# Mutations in an antibody Fv modelled against an archaeal acylphosphatase

A glutamate near the end of a helix was the most distinctive residue of the site, being the only one to form a salt bridge with the starting antibody. It belonged to an acylphosphatase from an unclassified Candidatus Micrarchaeota organism, whose sequence here may represent one domain of the protein. All structures and binding outcomes were computed, not measured.

Target sequence: MVFGKFVNVNARIHVDGLVQGVNYRSFTFSNARELGIVGSVENLPDGTVGIECEGEKKLIEQFVALCKRGPSGALIRKVDVAYGKPRGKFKNFSVKF

Starting Fv: VH: QVQLKQSGAELVRPGASVKLSCKASGYLFNVFGMNWLKKRPGQGLEWIARIYLDDDEIYYNENFKDKATLTAEKSSSNVYMQLSSLTSEDSAVYFCARSPPKGSAINPRLINVWGTGTTVTVSS VL: DIVMTQSQKFMSTSGGDRVSITCKTSQNIGTDVAWFQQKPGQSPKLLIYSASTRHTGVSDRFTGSGSGTEFIFTISYAQSEDLADYFCHQIYTDPTTFGAGTKLELK

Structure prediction before any mutation:
């Protein structure tokens, strides 16, 4: 009943800065769940955070903006975003360890 | 923190109208849906209507289409419901409640946050 | 409209026991069911959606199961803070509809 046409996208987001150990993954998880975006977030070995997500284009754009702000404890130096075609492999949003 | 604060209790006369408000905070108001629901003692909840704030589309329960009117003021993050031609059957607690966005992977009919409730008493 | 039936109006617990509440629907709704907890004087709280998915922050003592026309909500070992009303909600189609609720009481 509330269904319309939606354009889905994939986004890969790479976050550099003081972003590990500052609740960045928890912040990301909470916002993704609120917006109903699927994907994953993980701490990377080089101290950065990697995100892959899929969802409706407007919602993904809102999510990217939230990722660029981050939680209050983070110091974000650089955020790289790459958009692409949906891969369709995610069922929920999860934190990878 | 997500909060839905509702206006205070209303005592109204039969035949009058009342406008209830729901102030949202702590989330991206213009992206989500907002519902209104009715609860009378000894009865289950009834869904009245839902507005999606991204496109202002409104969906009404047929039983309430001539009773309830939803509006929104995006600049103040308020959703309103006007109830018209009040009778004793309209005496109830009314809740506003948030739904996920359209296009969400989560069902946009889901109710995931509830307001504080507003009691309306229609005097005879 | 889809009728949501909770045949048990009341259930009793002595504490520490398993409590299960059933919700039956008048037609197949897949897994489009949510479960709510409501304590006196409070707004409802979402516990389970999509029949079995726990909402963020909800204790793993609460589980949901079922599909189609029969859904079960379970508290694995009931505690005093679990004394509340519990109701199911279908999100399959508008108008979305609710069960009448089951009140969990201390025996």
């Amino acid at each position: 009943m509330v269904f319309g046409k939606f354009v889905n996208v994939n986004a890969r987001i790479h976050v550099d800065g003081l972003v590990q150990g500052v609740n960045y993954r928890s912040f990301t998880f909470s916002n993704a769940r609120e917006l109903g975006i699927v994907g994953s977030v993980e701490n990377l070995p080089d101290g950065t955070v990697g995100i892959e997500c899929e969802g409706e284009k407007k919602l993904i754009e809102q999510f990217v903006a939230l990722c660029k702000r981050g939680p209050s404890g983070a110091l974000i130096r650089k955020v790289d975003v790459a958009y692409g075609k949906p891969r369709g492999k995610f069922k929920n949003f999860s934190v990878k360890f | 923190q997500v909060q839905l604060k509702q206006s205070g209790a209303e005592l109204v006369r039969p035949g009058a109208s009342v406008k209830l408000s729901c102030k949202a905070s702590g989330y991206l108001f213009n992206v989500f849906g907002m519902n209104w629901l009715k609860k009378r003692p000894g009865q289950g909840l009834e869904w009245i209507a839902r507005i999606y704030l991204d496109d202002d589309e409104i969906y009404y329960n047929e039983n309430f289409k001539d009773k309830a009117t939803l509006t929104a003021e995006k600049s103040s993050s308020n959703v309103y419901m006007q109830l018209s031609s009040l009778t004793s059957e309209d005496s109830a607690v009314y809740f506003c409640a948030r739904s996920p966005p359209k296009g969400s992977a989560i069902n946009p009919r889901l109710i995931n946050v509830w307001g504080t409730g507003t009691t309306v008493t229609v005097s005879s | 409209d889809i009728v949501m039936t909770q045949s048990q109006k009341f259930m009793s617990t002595s504490g520490g026991d398993r409590v299960s509440i059933t919700c039956k629907t008048s037609q197949n709704i897949g897994t489009d069911v949510a479960w709510f907890q409501q304590k006196p004087g409070q707004s409802p709280k979402l516990l389970i959606y999509s029949a079995s998915t726990r909402h963020t922050g909800v204790s793993d003592r609460f589980t949901g199961s079922g599909s189609g026309t029969e859904f079960i909500f379970t508290i694995s070992y009931a505690q005093s803070e679990d004394l509340a009303d519990y109701f199911c909600h279908q999100i399959y189609t508008d108008p979305t509809t609710f069960g009448a609720g089951t009140k969990l009481e201390l025996k």

Antibody residues carry the prefix H: (heavy chain) or L: (light chain) and are numbered sequentially along each chain. Residues without a prefix belong to the target.

The glutamate, E34, paired with H:R98 in CDR-H3. The same loop touched F6, L35, G36 and L59, while CDR-H1 lay against E34, L35, Q62 and L66. H:Y59 and H:R109 reached the target's N-terminus. This design was the first running best, and each variant was made from the running best of its time.

## L:T56I

Predicted binding with L:T56I held. In CDR-L2, the threonine had only grazed F29, whereas isoleucine settled against the ring. The nonpolar pairing was chemically reasonable but brought no evident gain, and threonine was kept.

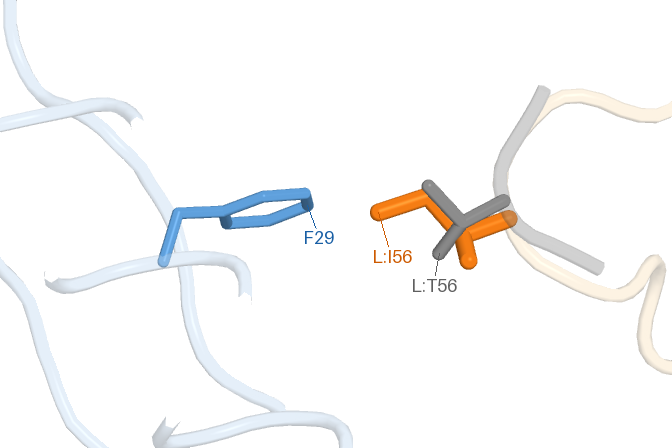
L:T56I beside F29, with the old side chain in gray, the new one in orange and target residues in blue. In every panel, a dashed line is a polar contact in that particular model; the text goes by what most predictions agree on, which may be fewer bonds.

## H:R98Y+H:S104I

The H:R98Y+H:S104I variant was predicted to be much the weaker binder. H:R98 had supplied the salt bridge to E34, and H:S104 a hydrogen bond to the backbone of L35. Tyrosine lacks the charge for the first, and isoleucine the hydroxyl for the second. The model could not place the variant reliably, and the two CDR-H3 mutations could not be judged separately.

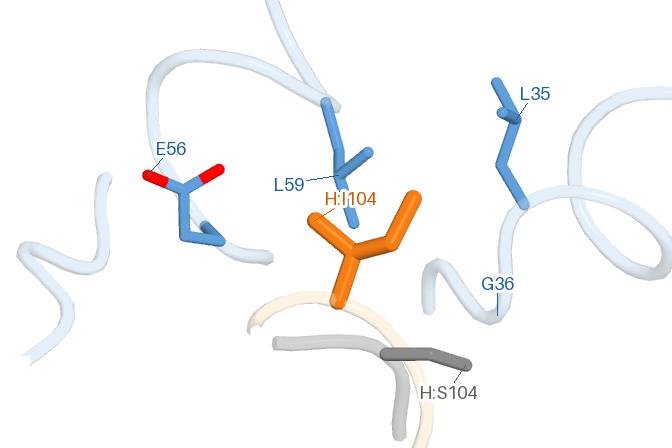
H:S104I near L35, G36, E56 and L59, with the variant laid onto the earlier design's pose.

## H:I106Y

Against the target, the H:I106Y variant performed better than the running best in the model. The CDR-H3 isoleucine had touched only G36. Tyrosine kept that contact, lay against R33 and hydrogen-bonded to its backbone, while H:S104 also closed on G36. A flat ring can rest along an arginine side chain, which may explain the gain. This variant became the running best.

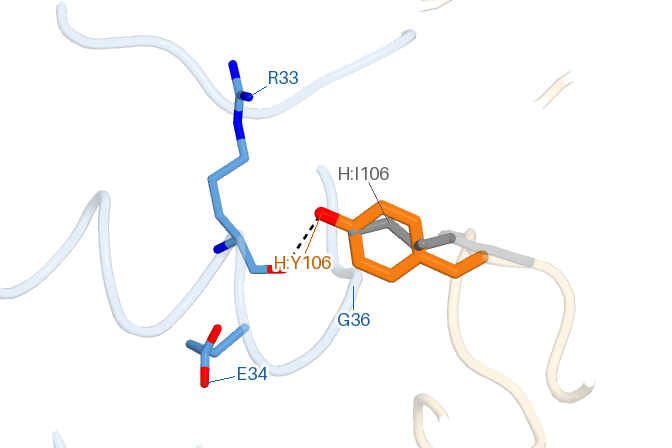
H:I106Y with R33, E34 and G36.

## H:K102Q

Given H:K102Q, the model expected improved binding. The CDR-H3 lysine had rested on F6, but its positive charge sat close to that of K5. Neutral glutamine preserved the F6 contact, and H:D55 in CDR-H2 came to lie against K5. Relief of charge repulsion was the likely benefit, and H:Q102 joined H:Y106 in the running best.

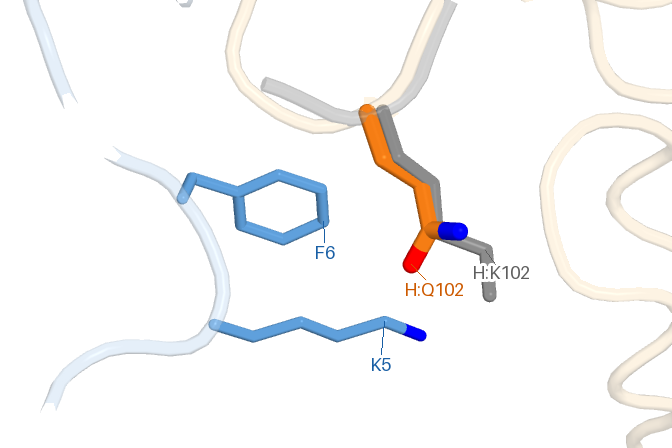
H:K102Q with K5 and F6.

## H:D55R

In terms of predicted binding, H:D55R was a step backward. The aspartate had formed a salt bridge with K5. Arginine instead touched F6 and paired with E56, but came near the like charge of K58. H:E57 and H:Y59 took up polar contacts with K5, and H:V31 moved from L59 to Q62. The rearrangement apparently did not repay the loss of the original ion pair.

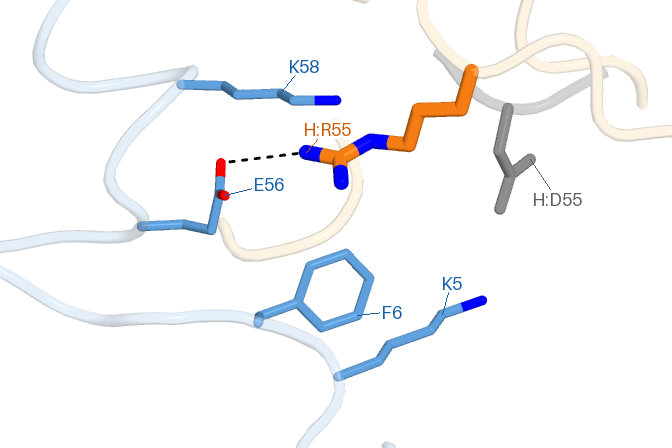
H:D55R among K5, F6, E56 and K58.

## H:R98K

Predicted binding with H:R98K worsened sharply. Lysine still formed the salt bridge to E34, and H:V31 gained a contact with Q62, so the contacts did not account for the loss. Arginine's longer reach and broad guanidinium group may have suited this pairing or supported the base of CDR-H3. Positive charge alone seemed insufficient.

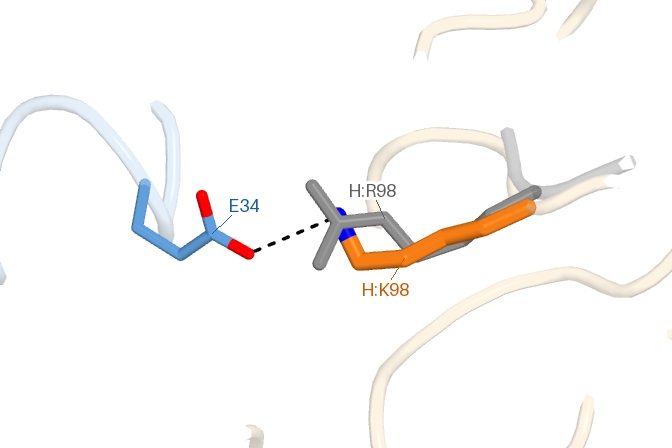
H:R98K opposite E34.

## H:Y106I+H:N107D

Built from the running best, the H:Y106I+H:N107D variant was by far the weaker binder in the model. Returning to isoleucine kept the G36 contact but surrendered both interactions with R33, and H:D55 no longer lay snugly against K5. Neither residue at H:107 touched the target consistently. The reversion probably contributed, since it undid an earlier gain, but the role of the added charge remained unresolved.

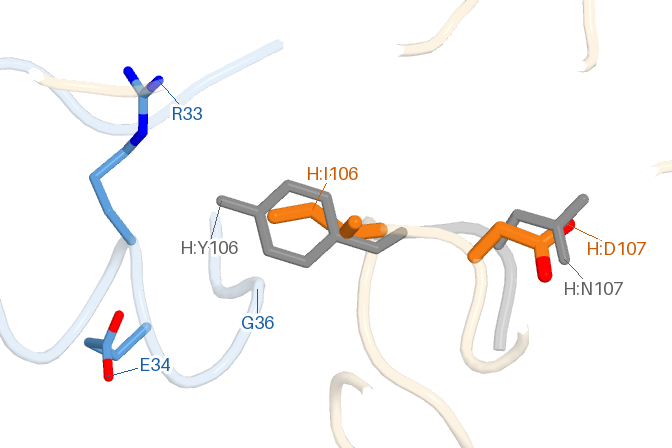
H:Y106I+H:N107D with R33, E34 and G36.

## H:L28P+H:Y106I

The H:L28P+H:Y106I variant was predicted to perform worse than the running best. In CDR-H1, the leucine had only brushed L35, Q62 and L66, whereas proline sat against Q62. Isoleucine at H:106 again touched G36 without engaging R33, and H:A105 lost its packing with G36. The reversion could have explained the decline, leaving the effect of proline unknown.

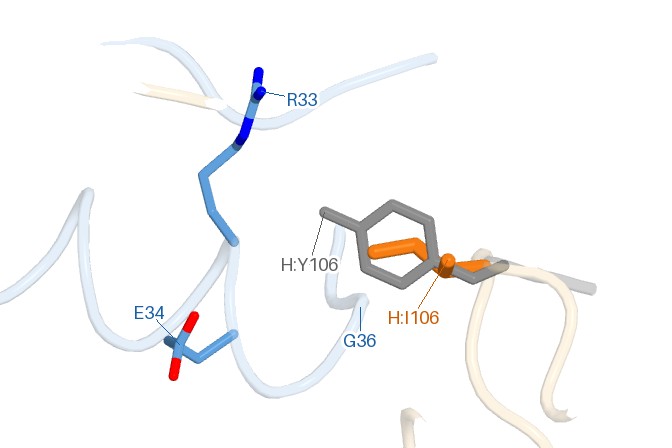
H:Y106I, from the paired variant, with R33, E34 and G36.

## H:V31N+H:Q102H

Given H:V31N+H:Q102H, the model expected greatly diminished binding. Each replacement kept its predecessor's partner: asparagine in CDR-H1 touched L59, and histidine in CDR-H3 touched F6. However, packing was lost between H:P101 and L35 and between H:D55 and K5. A polar amide may have suited the leucine poorly, or a rigid ring may have disturbed the loop, but neither mutation was tested alone.

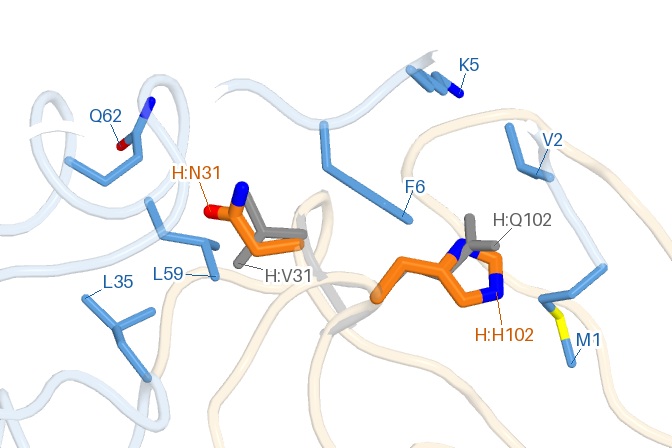
H:V31N+H:Q102H with M1, V2, K5, F6, L35, L59 and Q62.

## H:S104R

For predicted binding, H:S104R was a large step backward. The serine had fitted against G36. Arginine reached F6 instead, and its backbone hydrogen-bonded to E56. H:V31 gained Q62, but H:Q102 left F6, the packing of H:D55 with K5 was lost, and the backbone hydrogen bond between H:A105 and G36 broke. The long side chain apparently could not be accommodated without displacing the loop.

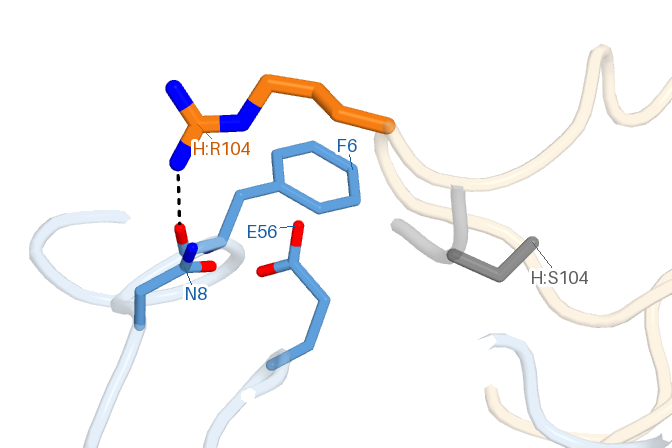
H:S104R with F6, N8 and E56, with the old binder laid onto the new pose.

## H:Y106M

Modelled binding with H:Y106M worsened. Methionine retained the G36 contact but neither lay against R33 nor bonded to its backbone, and H:A105 lost its packing with G36. As with isoleucine, a nonpolar side chain without a ring seemed an inadequate substitute for tyrosine.

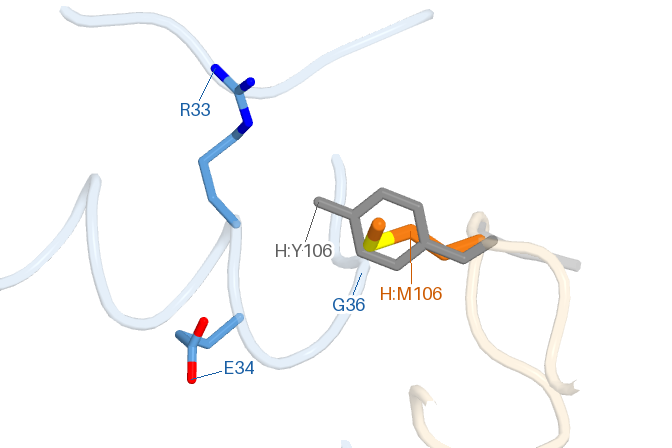
H:Y106M with R33, E34 and G36.

## H:Y27R

The H:Y27R variant was predicted to bind far more weakly than the running best. The CDR-H1 tyrosine had made only glancing contact with E34. Arginine extended to L66 and R69, bringing two positive charges together. H:R98 drew against E34 and H:Q102 hydrogen-bonded to K5, but packing of H:F32 with L35 and of H:D55 with K5 disappeared. Repulsion, or the loss of a ring that supported CDR-H1, may have outweighed the new contacts.

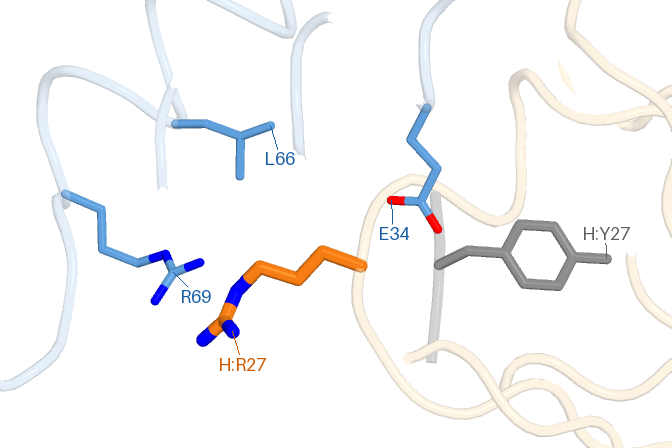
H:Y27R with E34, L66 and R69.

## H:F32Y

Against the target, the H:F32Y variant performed far worse than the running best in the model. Both rings lay against E34 and L35, and tyrosine added hydrogen bonds to the side chain and backbone of E34. H:V31 gained Q62, while H:D55 lost its packing with K5. These changes did not readily explain so large a decline. Burying a hydroxyl beside the H:R98 salt bridge may have cost more than its bonds returned.

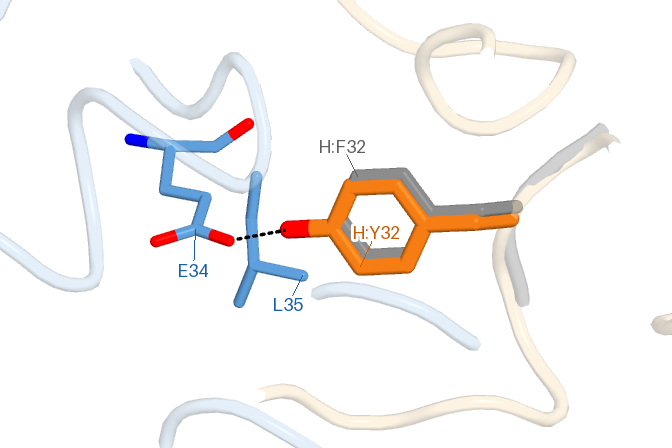
H:F32Y with E34 and L35.

## H:Y106R

Given H:Y106R, the model expected much poorer binding. Arginine preserved the G36 contact and the hydrogen bond to the R33 backbone, but no longer lay against R33, and H:A105 lost its packing with G36. The hydrogen bond alone therefore seemed insufficient, and a positive charge near R33 may have added a penalty.

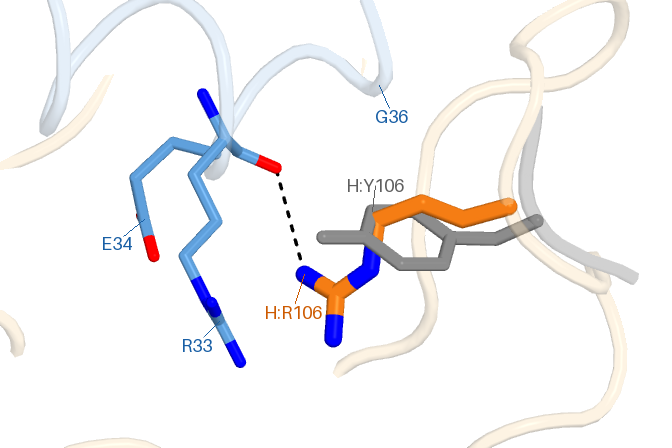
H:Y106R with R33, E34 and G36.

## H:S104N

In terms of predicted binding, H:S104N was a major setback. Serine had nestled against G36, but the asparagine variant gave no dependable pose from which to read contacts. Together with the arginine result, this suggested that the position had little room, even for a modestly larger polar group.

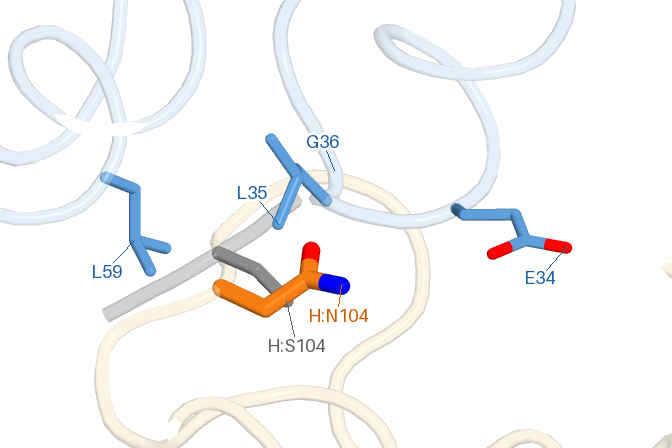
H:S104N with E34, L35, G36 and L59.

## H:G103F

Predicted binding with H:G103F declined. The CDR-H3 glycine had skimmed F6, N8, E56 and L59. Phenylalanine pressed against F6 and E56, while H:A105 reached F3 and H:V31 reached Q62. In exchange, H:Q102 lost F6, and H:D55 lost both its packing and its salt bridge with K5. The ring seemed to win its contacts at the expense of established ones.

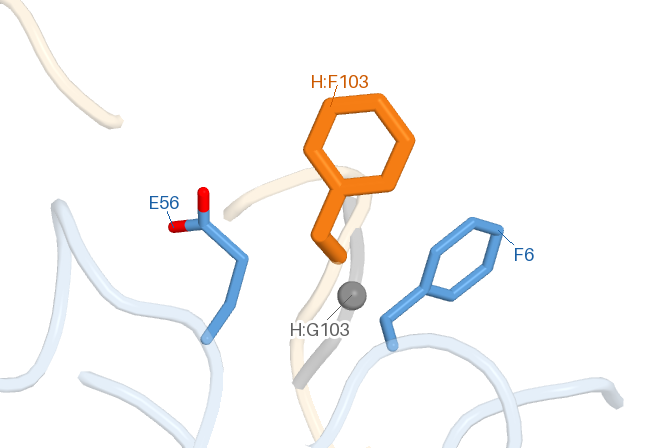
H:G103F with F6 and E56.

## H:D55G

The H:D55G variant was the weaker binder by prediction. Removing the side chain eliminated the packing and salt bridge with K5, and glycine made no lasting contact of its own. Because both removing and reversing the charge were unfavorable, the acidic group probably mattered here.

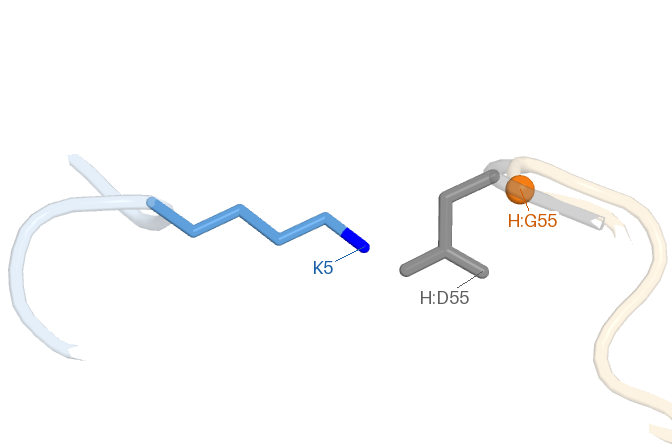
H:D55G beside K5.

## H:L28V+H:Y106W

The H:L28V+H:Y106W variant was predicted to outperform the running best. Valine replaced the leucine's faint contacts with firmer packing against Q62. Tryptophan lay against R33 and hydrogen-bonded to its backbone, as tyrosine had, although it gave up the G36 contact. The result agreed with a preference for an aromatic ring beside R33, but the gain could not be assigned to either mutation alone. Both were carried forward.

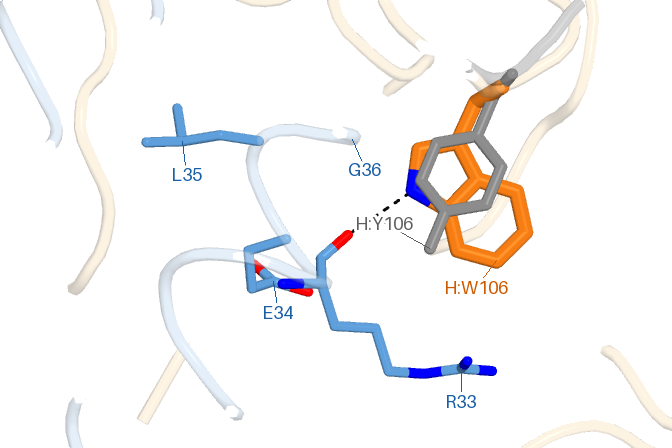
H:Y106W, from the paired variant, with R33, E34, L35 and G36.

## The resulting design

The best design overall carried H:L28V+H:K102Q+H:I106W relative to the start, and its predicted binding was far better. In its confidently modelled interface, the light chain also contributed, with framework residue L:Y49 and CDR-L2 residue L:T56 hydrogen-bonding to R33.

Final Fv: VH: QVQLKQSGAELVRPGASVKLSCKASGYVFNVFGMNWLKKRPGQGLEWIARIYLDDDEIYYNENFKDKATLTAEKSSSNVYMQLSSLTSEDSAVYFCARSPPQGSAWNPRLINVWGTGTTVTVSS VL: DIVMTQSQKFMSTSGGDRVSITCKTSQNIGTDVAWFQQKPGQSPKLLIYSASTRHTGVSDRFTGSGSGTEFIFTISYAQSEDLADYFCHQIYTDPTTFGAGTKLELK

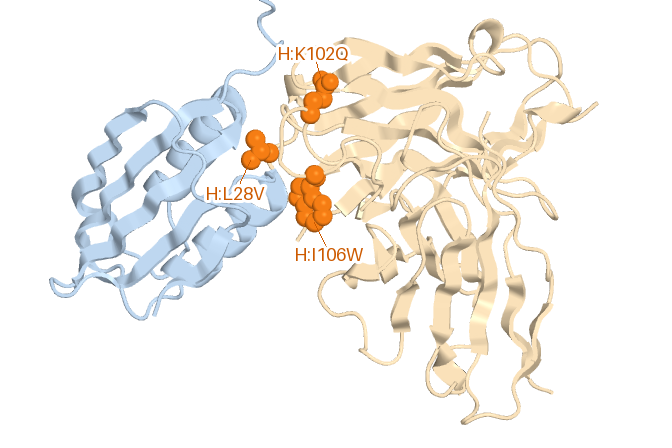
The whole final complex, with the target in pale blue, the binder in pale orange and the side chains that differ from the start as orange spheres.

## What the target wants from a binder

The predictions favored an interface centred on R33 through G36 and carried mainly by CDR-H3. R33 was best served by an aromatic side chain at H:106 that could also hydrogen-bond to its backbone, either tyrosine or, as tested alongside H:V28, tryptophan. E34 called for arginine at H:98 and phenylalanine at H:32. Near G36, the model preferred a compact loop, with glycine at H:103, serine at H:104 and the backbone hydrogen bond from H:A105 intact.

Around K5 and F6, the predictions favored aspartate at H:55 and neutral glutamine at H:102. H:V28, H:V31 and H:P101 supplied small nonpolar contacts with Q62, L59 and L35, although their individual contributions were not isolated.

The model disfavored positive charges near K5, R33, K58 or R69, extra bulk at H:103 and H:104, and even conservative substitutions opposite E34. Added contacts were an unreliable guide to predicted binding, particularly when they displaced those already in place.